The target is a RidA family protein from an unclassified Streptomyces.

Target sequence: MSGGPVFTSGQGPLDPATNEMPADFAAQATRVLSNLVAVFEAAGSSKDRIVKCTCYLSDRKNFPEFNRVYREFFADCSPLPARTTVVAQLVREGVLVEIDAVAEV

Starting binder sequence: MKIFTVYMLNGAKIEVELPDDDDGEKTAENDNYKVHIKLDDKHVRIFVTNKETGDKVFMEIELDDDGDLKARTSSIDSDDDDINFAVMVRRR

Backbone model:
Amino acid sequence: MSGGPVFTSGQGPLDPATNEMPADFAAQATRVLSNLVAVFEAAGSSKDRIVKCTCYLSDRKNFPEFNRVYREFFADCSPLPARTTVVAQLVREGVLVEIDAVAEV
Amino acid sequence: MKIFTVYMLNGAKIEVELPDDDDGEKTAENDNYKVHIKLDDKHVRIFVTNKETGDKVFMEIELDDDGDLKARTSSIDSDDDDINFAVMVRRR
Repeated sequence: MSGGPVFTSGQGPLDPATNEMPADFAAQATRVLSNLVAVFEAAGSSKDRIVKCTCYLSDRKNFPEFNRVYREFFADCSPLPARTTVVAQLVREGVLVEIDAVAEV
Repeated sequence: MKIFTVYMLNGAKIEVELPDDDDGEKTAENDNYKVHIKLDDKHVRIFVTNKETGDKVFMEIELDDDGDLKARTSSIDSDDDDINFAVMVRRR
């Protein structure tokens, strides 16, 4: 690996500036992924250096839409991050998706 | 010397320096967050506290033989807060 790994805490769908979140699942998933990349960039990493994502969905019915959003978000990366997705009751009310991840620096 | 850097989503960072020993712990903080790091042989436990709310997030990571972060080994327990951070280690 070219640098030491960076690990994130779980990233939720809140806008970091306003503390608001969208109600729509696809919008939440996109926000989570954007927040994830932002915190990696703060650490000196980047989207194309993410190697593993662990994804938590509140409802299995959202999995097909999550797959679409995830693949579109990482479409310019090769290889895609390895992914584990599970269904779990998420702590904050209204949160439909959360992701933690590992990247290279 | 191991230097653990915790990066917050807002761009702030908090560094915790520990000797290269197998064990140790130390706390560092800024105005908004407290970071407590416990290093025990092959694991590091990272506790981040939001000083305003008291909410805490926990992460445990296995270290490789060189002291680099290798694999998360424990789930994070939170008190309802989204404490968004990233962590890395370097040696000096």

All structures and effects on binding described here are computed predictions, not measurements.

## Trial 1: L9I and A71E

L9I alters a binder loop residue resting on target P16, N35, A38 and V39, while A71E replaces an alanine that grazes target F7. The resulting binder is predicted to grip the target far more firmly, and it becomes the parent sequence, the best design so far. Both positions keep their contacts, and binder R72 now lies against its salt-bridge partner, target D100. Isoleucine's branched shape may suit the largely nonpolar patch, but the contacts do little to explain the gain.

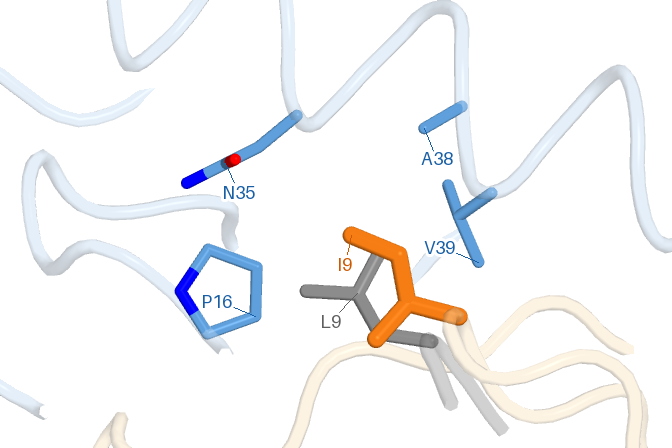
L9I beside target P16, N35, A38 and V39, with the old side chain gray, the new one orange and target residues blue. Dashes in these pictures mark polar contacts in a single prediction; the text counts only contacts that most of the models share.

## Trial 2: L69D and F85R

L69D replaces a leucine against target F7, and F85R a strand residue that touches target S9 and shares backbone hydrogen bonds with it. The modelled interaction loses much of the parent sequence's strength, and neither change is kept. No reliable bound structure emerges. Both changes put charge in place of a hydrophobic group, which may be costly to bury.

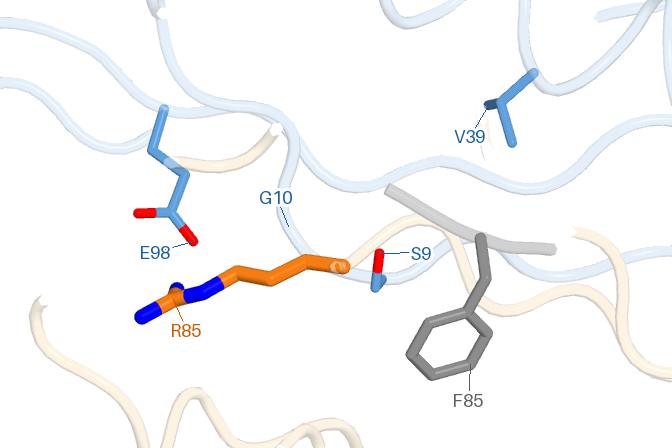
F85R laid onto the earlier design's pose, near target S9, G10, V39 and E98.

## Trial 3: Y7L, D68Q and L69F

In the parent sequence, binder Y7 covers target A42 and A43, D68 brushes target G4, and L69 meets target F7. Following Y7L, D68Q and L69F, the binder is expected to bind far more weakly, so all are discarded. Q68 gains a hydrogen bond to the G4 backbone and F69 still meets F7, but L7 reaches only A43. Binder A86 and V87 lose their packing against target T8 and F7, and binder R72 against target D100, suggesting a looser fit overall.

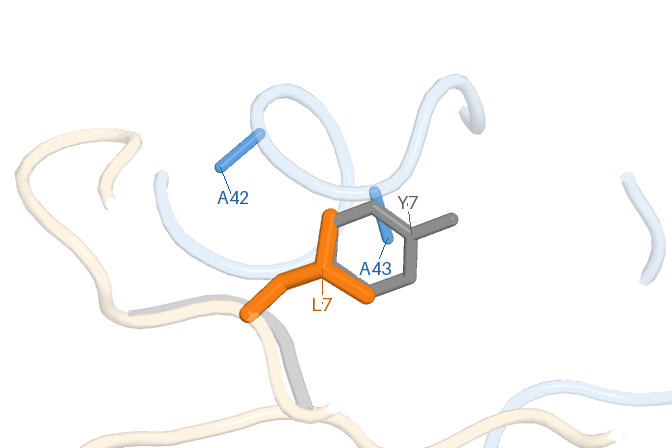
Y7L beside target A42 and A43.

## Trial 4: F85L and A86V

F85L and A86V alter adjacent binder strand residues that contact target S9 and T8, respectively. Together they lower predicted affinity sharply and are rejected. The binder cannot be placed with confidence. Valine may crowd a space suited to alanine, or leucine may fail to stand in for the aromatic ring.

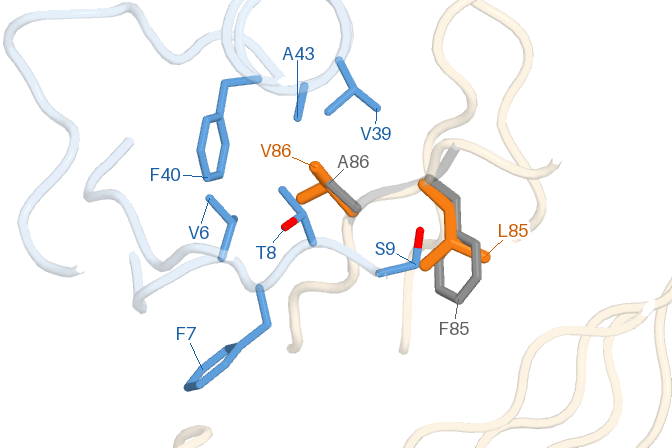
F85L and A86V with target residues including F7, T8, S9 and V39.

## Trial 5: D82E and A86P

D82E lengthens a binder side chain salt-bridged to target R92, and A86P replaces the alanine against target T8. The predicted verdict is a severely impaired binder, and the parent sequence stands. The bound arrangement is again uncertain. Proline lacks an amide hydrogen and could distort the strand that pairs with the target, although D82E may also contribute.

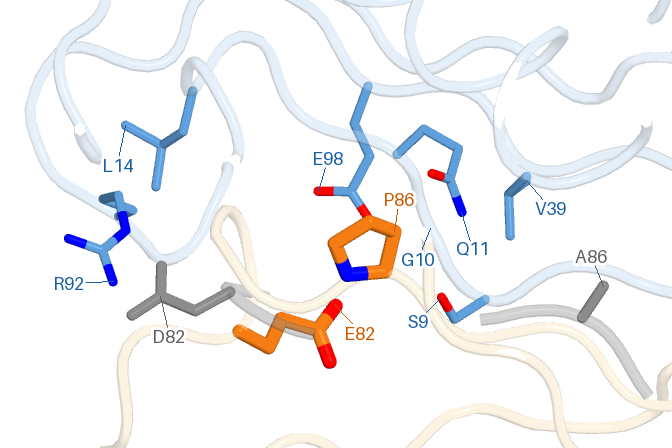
A86P and D82E laid onto the earlier design's pose, with target residues including S9, L14 and R92.

## Trial 6: I76L, D82Y and M88Q

Binder I76 has no consistent target contact, D82 pairs with target R92, and M88 touches target V6 and V105. I76L, D82Y and M88Q yield a binder predicted to hold the target more firmly, and it becomes the parent sequence.

Y82 spreads across target Q11, G12, L14, V95 and E98 and hydrogen-bonds to E98, while binder D81 takes over the R92 salt bridge. Q88 touches target G3 and V6 and hydrogen-bonds to the G4 backbone, whereas L76 stays uninvolved. The ring's broad coverage and the new hydrogen bonds are plausible contributors, though their effects cannot be separated.

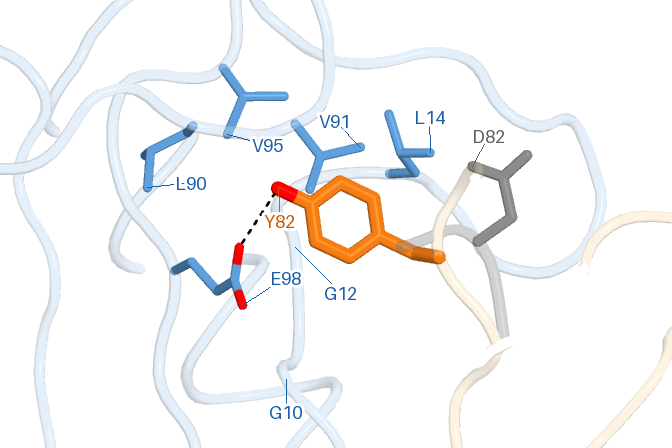
D82Y among target residues including G12, L14, V95 and E98.

## Trial 7: T73S and R90E

T73S alters a binder residue with no lasting target contact, and R90E reverses the charge of one lying against target M1. The computed interaction loses strength against the parent sequence, so both are dropped. S73 remains disengaged, and E90 touches target G3 instead of M1. This small shift offers no clear explanation.

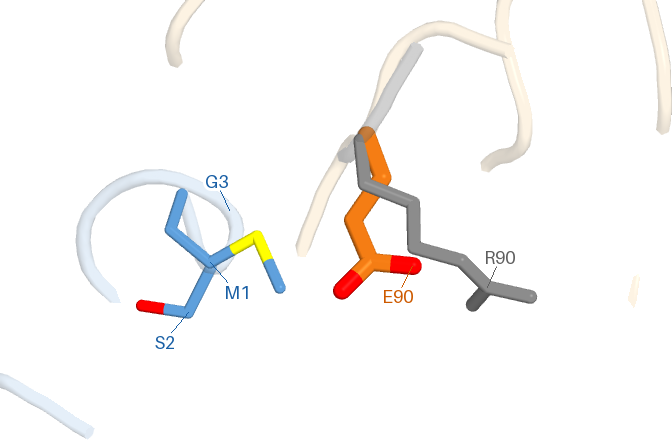
R90E near target M1, S2 and G3.

## Trial 8: Y7K and G11S

Y7K replaces the binder ring over target A42 and A43, and G11S a binder glycine that skims A42. With these changes, predicted binding is far weaker, and neither is retained. K7 still reaches both alanines, but S11 makes no stable contact. Binder I9 loses target P16 and N35, and binder A86 loses target T8. As in trial 3, removing the tyrosine accompanies losses elsewhere, so its ring may help seat the binder.

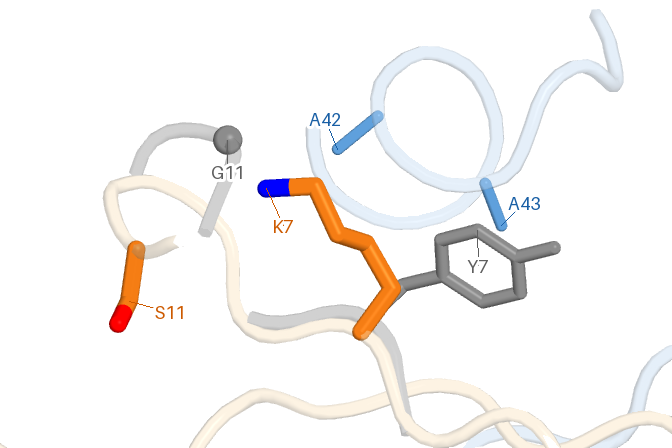
Y7K and G11S beside target A42 and A43.

## Trial 9: I3Y, L69V and Q88L

Binder I3 has no regular target partner, L69 meets target F7, and Q88 touches target G3 and V6 while hydrogen-bonding to G4. I3Y, L69V and Q88L lower predicted affinity and are set aside. Y3 stays uninvolved, V69 touches target P5 and F7, and L88 contacts target V6 and V105 but cannot make the side-chain hydrogen bond. Binder Y82 adds target G10, while binder I61 loses F7. That loss or the missing hydrogen bond could account for the decline.

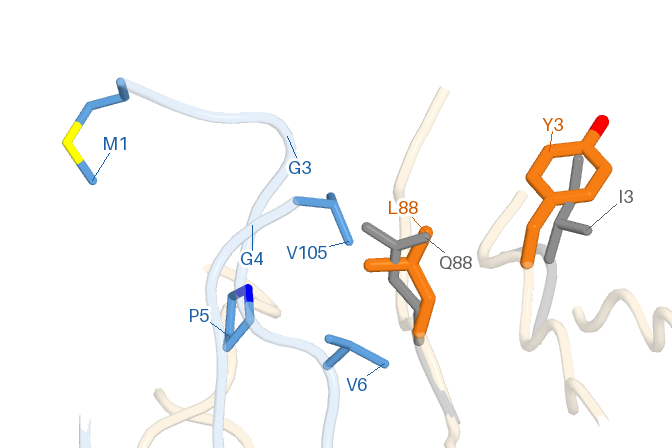
Q88L and I3Y with target residues including G3, G4, V6 and V105.

## Trial 10: Y82T and R91V

Y82T removes the binder ring spanning target Q11, G12, L14, V95 and E98, while R91V alters a residue without a steady partner. This variant is judged an impaired binder in the prediction and is not kept. T82 reaches only L14 and lacks the hydrogen bond to E98, and V91 adds no contact. Threonine is probably too small to cover this surface.

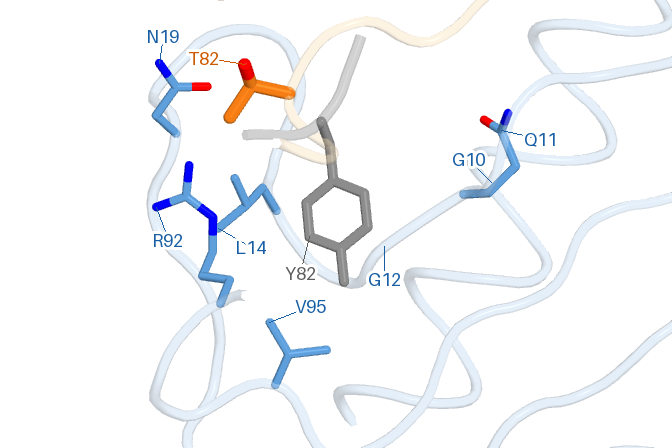
Y82T among target residues including Q11, G12, L14 and V95.

## Trial 11: I9V and R91K

I9V shortens the binder residue against target P16, N35, A38 and V39, and R91K again alters the unengaged arginine. The binder's predicted grip is far less firm, and the parent sequence remains. V9 retains only P16 and V39, while K91 grazes target M1. Binder N84 gains a hydrogen bond to the target G12 backbone and A86 gains target V39, but binder Y82 and N84 both lose their interactions with target Q11. Valine may underfill the patch and let the binder shift.

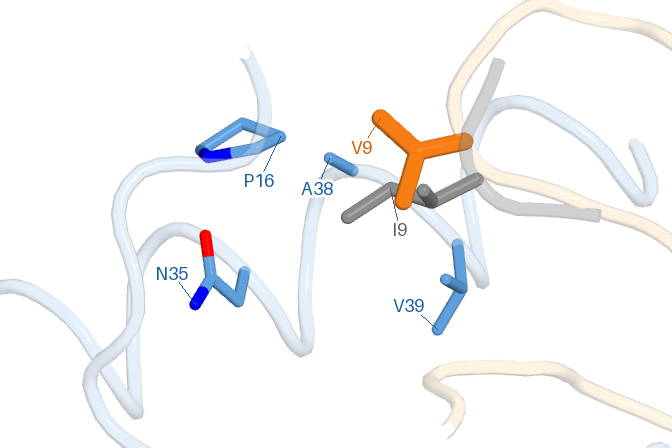
I9V beside target P16, N35, A38 and V39.

## Trial 12: I9F, K70R and Y82F

Binder I9 occupies the same patch, K70 brushes target F7, and Y82 hydrogen-bonds to target E98. With I9F, K70R and Y82F, the modelled interaction loses strength, and all three are discarded. F9 touches only target P16, suggesting that a ring fits poorly there, and R70 still just brushes F7. F82 extends to target G10 and R92 but has no hydroxyl to offer E98. New contacts from binder D80 to target R92 and binder A86 to target V39 apparently do not compensate.

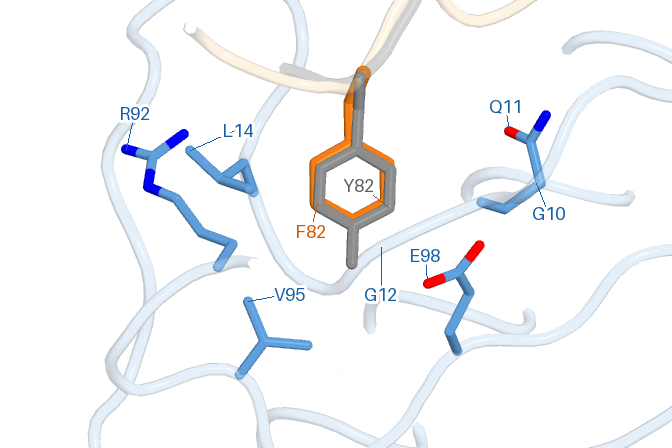
Y82F among target residues including Q11, L14, R92 and E98.

## Trial 13: I61F and A86Q

I61F and A86Q enlarge binder strand residues that lie against target F7 and T8, respectively. Following these changes, binding is expected to be far weaker, so neither is adopted. No dependable complex is obtained. Every replacement of A86 so far has ended this way, suggesting little room there, although each came with another change.

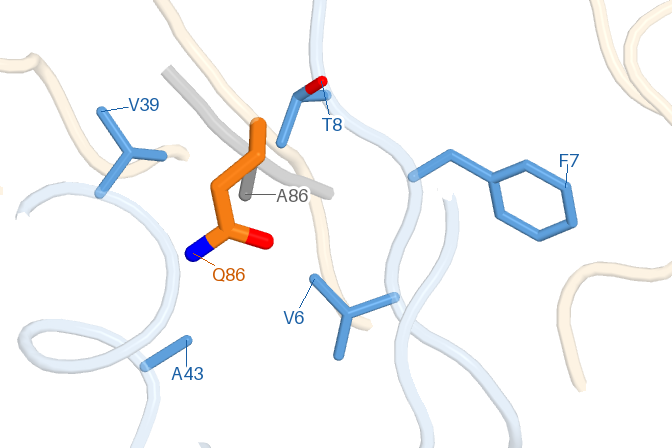
A86Q with target V6, F7, T8, V39 and A43.

## Trial 14: D68P, K70I and D81G

Binder D68 and K70 lightly touch target G4 and F7, respectively, and D81 forms the salt bridge to target R92. D68P, K70I and D81G greatly lower predicted affinity and are rejected. P68 skims target P5 and G81 only grazes R92, though binder D80 gains a hydrogen bond to R92 and Y82 reaches target G10. I70 settles against F7 while binder I61 and L69 lose it, so the nonpolar cluster around this ring may be disrupted.

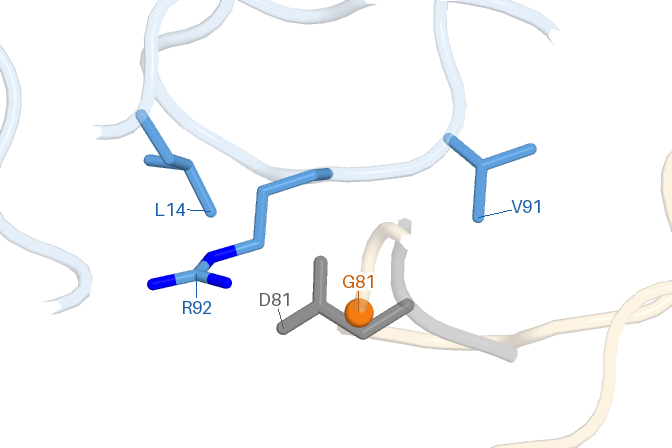
D81G near target L14, V91 and R92.

## Trial 15: M59L and D81E

M59L replaces a binder methionine against target F7 and T8, and D81E lengthens the aspartate paired with target R92. The prediction rates this an improved binder, and it becomes the parent sequence. L59 only grazes target T8 and S9, and E81 makes marginal contact with R92. These sparser contacts do not explain the gain, but they suggest that the salt bridge is dispensable.

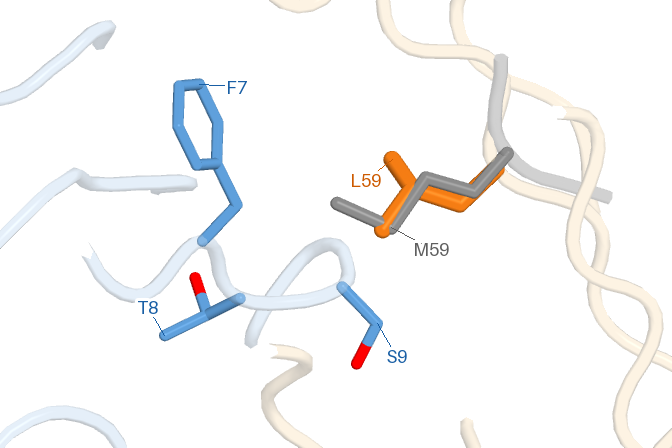
M59L beside target F7, T8 and S9.

## Trial 16: I9L and R90E

I9L restores the starting residue against target P16, N35, A38 and V39, and R90E replaces an arginine now touching target G3. The resulting binder is predicted to grip far less firmly, and both changes are dropped. L9 loses N35, E90 keeps G3, and binder L76 loses a contact it has acquired with target Y56. Together with trial 1, this suggests a preference for isoleucine, although R90E also accompanied a decline in trial 7.

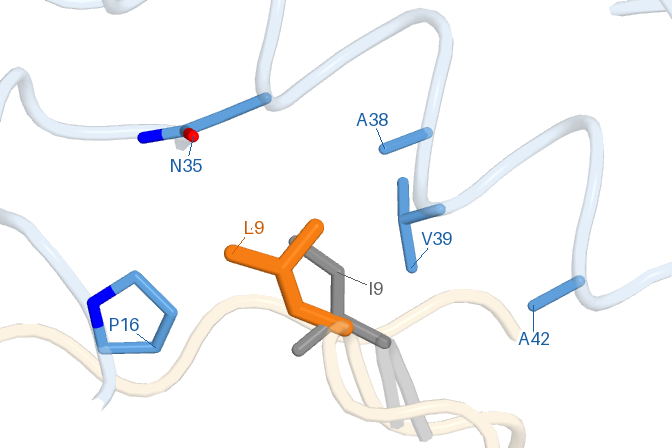
I9L beside target P16, N35, A38, V39 and A42.

## The resulting design

The best design is that of trial 15, carrying L9I, M59L, A71E, I76L, D81E, D82Y and M88Q. It has a confidently modelled interface and is predicted to bind far more strongly than the starting binder.

Final sequence: MKIFTVYMINGAKIEVELPDDDDGEKTAENDNYKVHIKLDDKHVRIFVTNKETGDKVFLEIELDDDGDLKERTSSLDSDDEYINFAVQVRRR

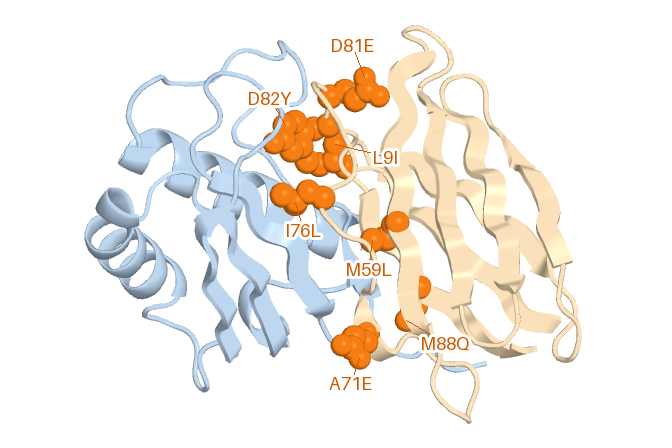
The whole final complex, with the target pale blue, the binder pale orange and side chains that differ from the start as orange spheres.

## What the target wants from a binder

The predictions favor a binder strand that pairs with the target's F7–S9 segment through the backbones of F85 and V87, with a small alanine between them at position 86. Binder I61, L69 and V87 supply aliphatic side chains around target F7, while binder R72 offers a positive charge to target D100.

On the target's helical surface, they favor tyrosine at binder position 7 over A42 and A43, and isoleucine at position 9 against P16, N35, A38 and V39. Tyrosine at binder position 82 combines broad coverage around target L14 with a hydrogen bond to E98, and glutamine at position 88 can bond to the target G4 backbone.

The predictions argue against replacing binder F85 or A86, placing charge beside target F7 at position 69, shrinking the rings at 7 and 82, using a smaller or aromatic residue at 9, or introducing glutamate at 90. Because every trial combines changes, each of these preferences remains an inference.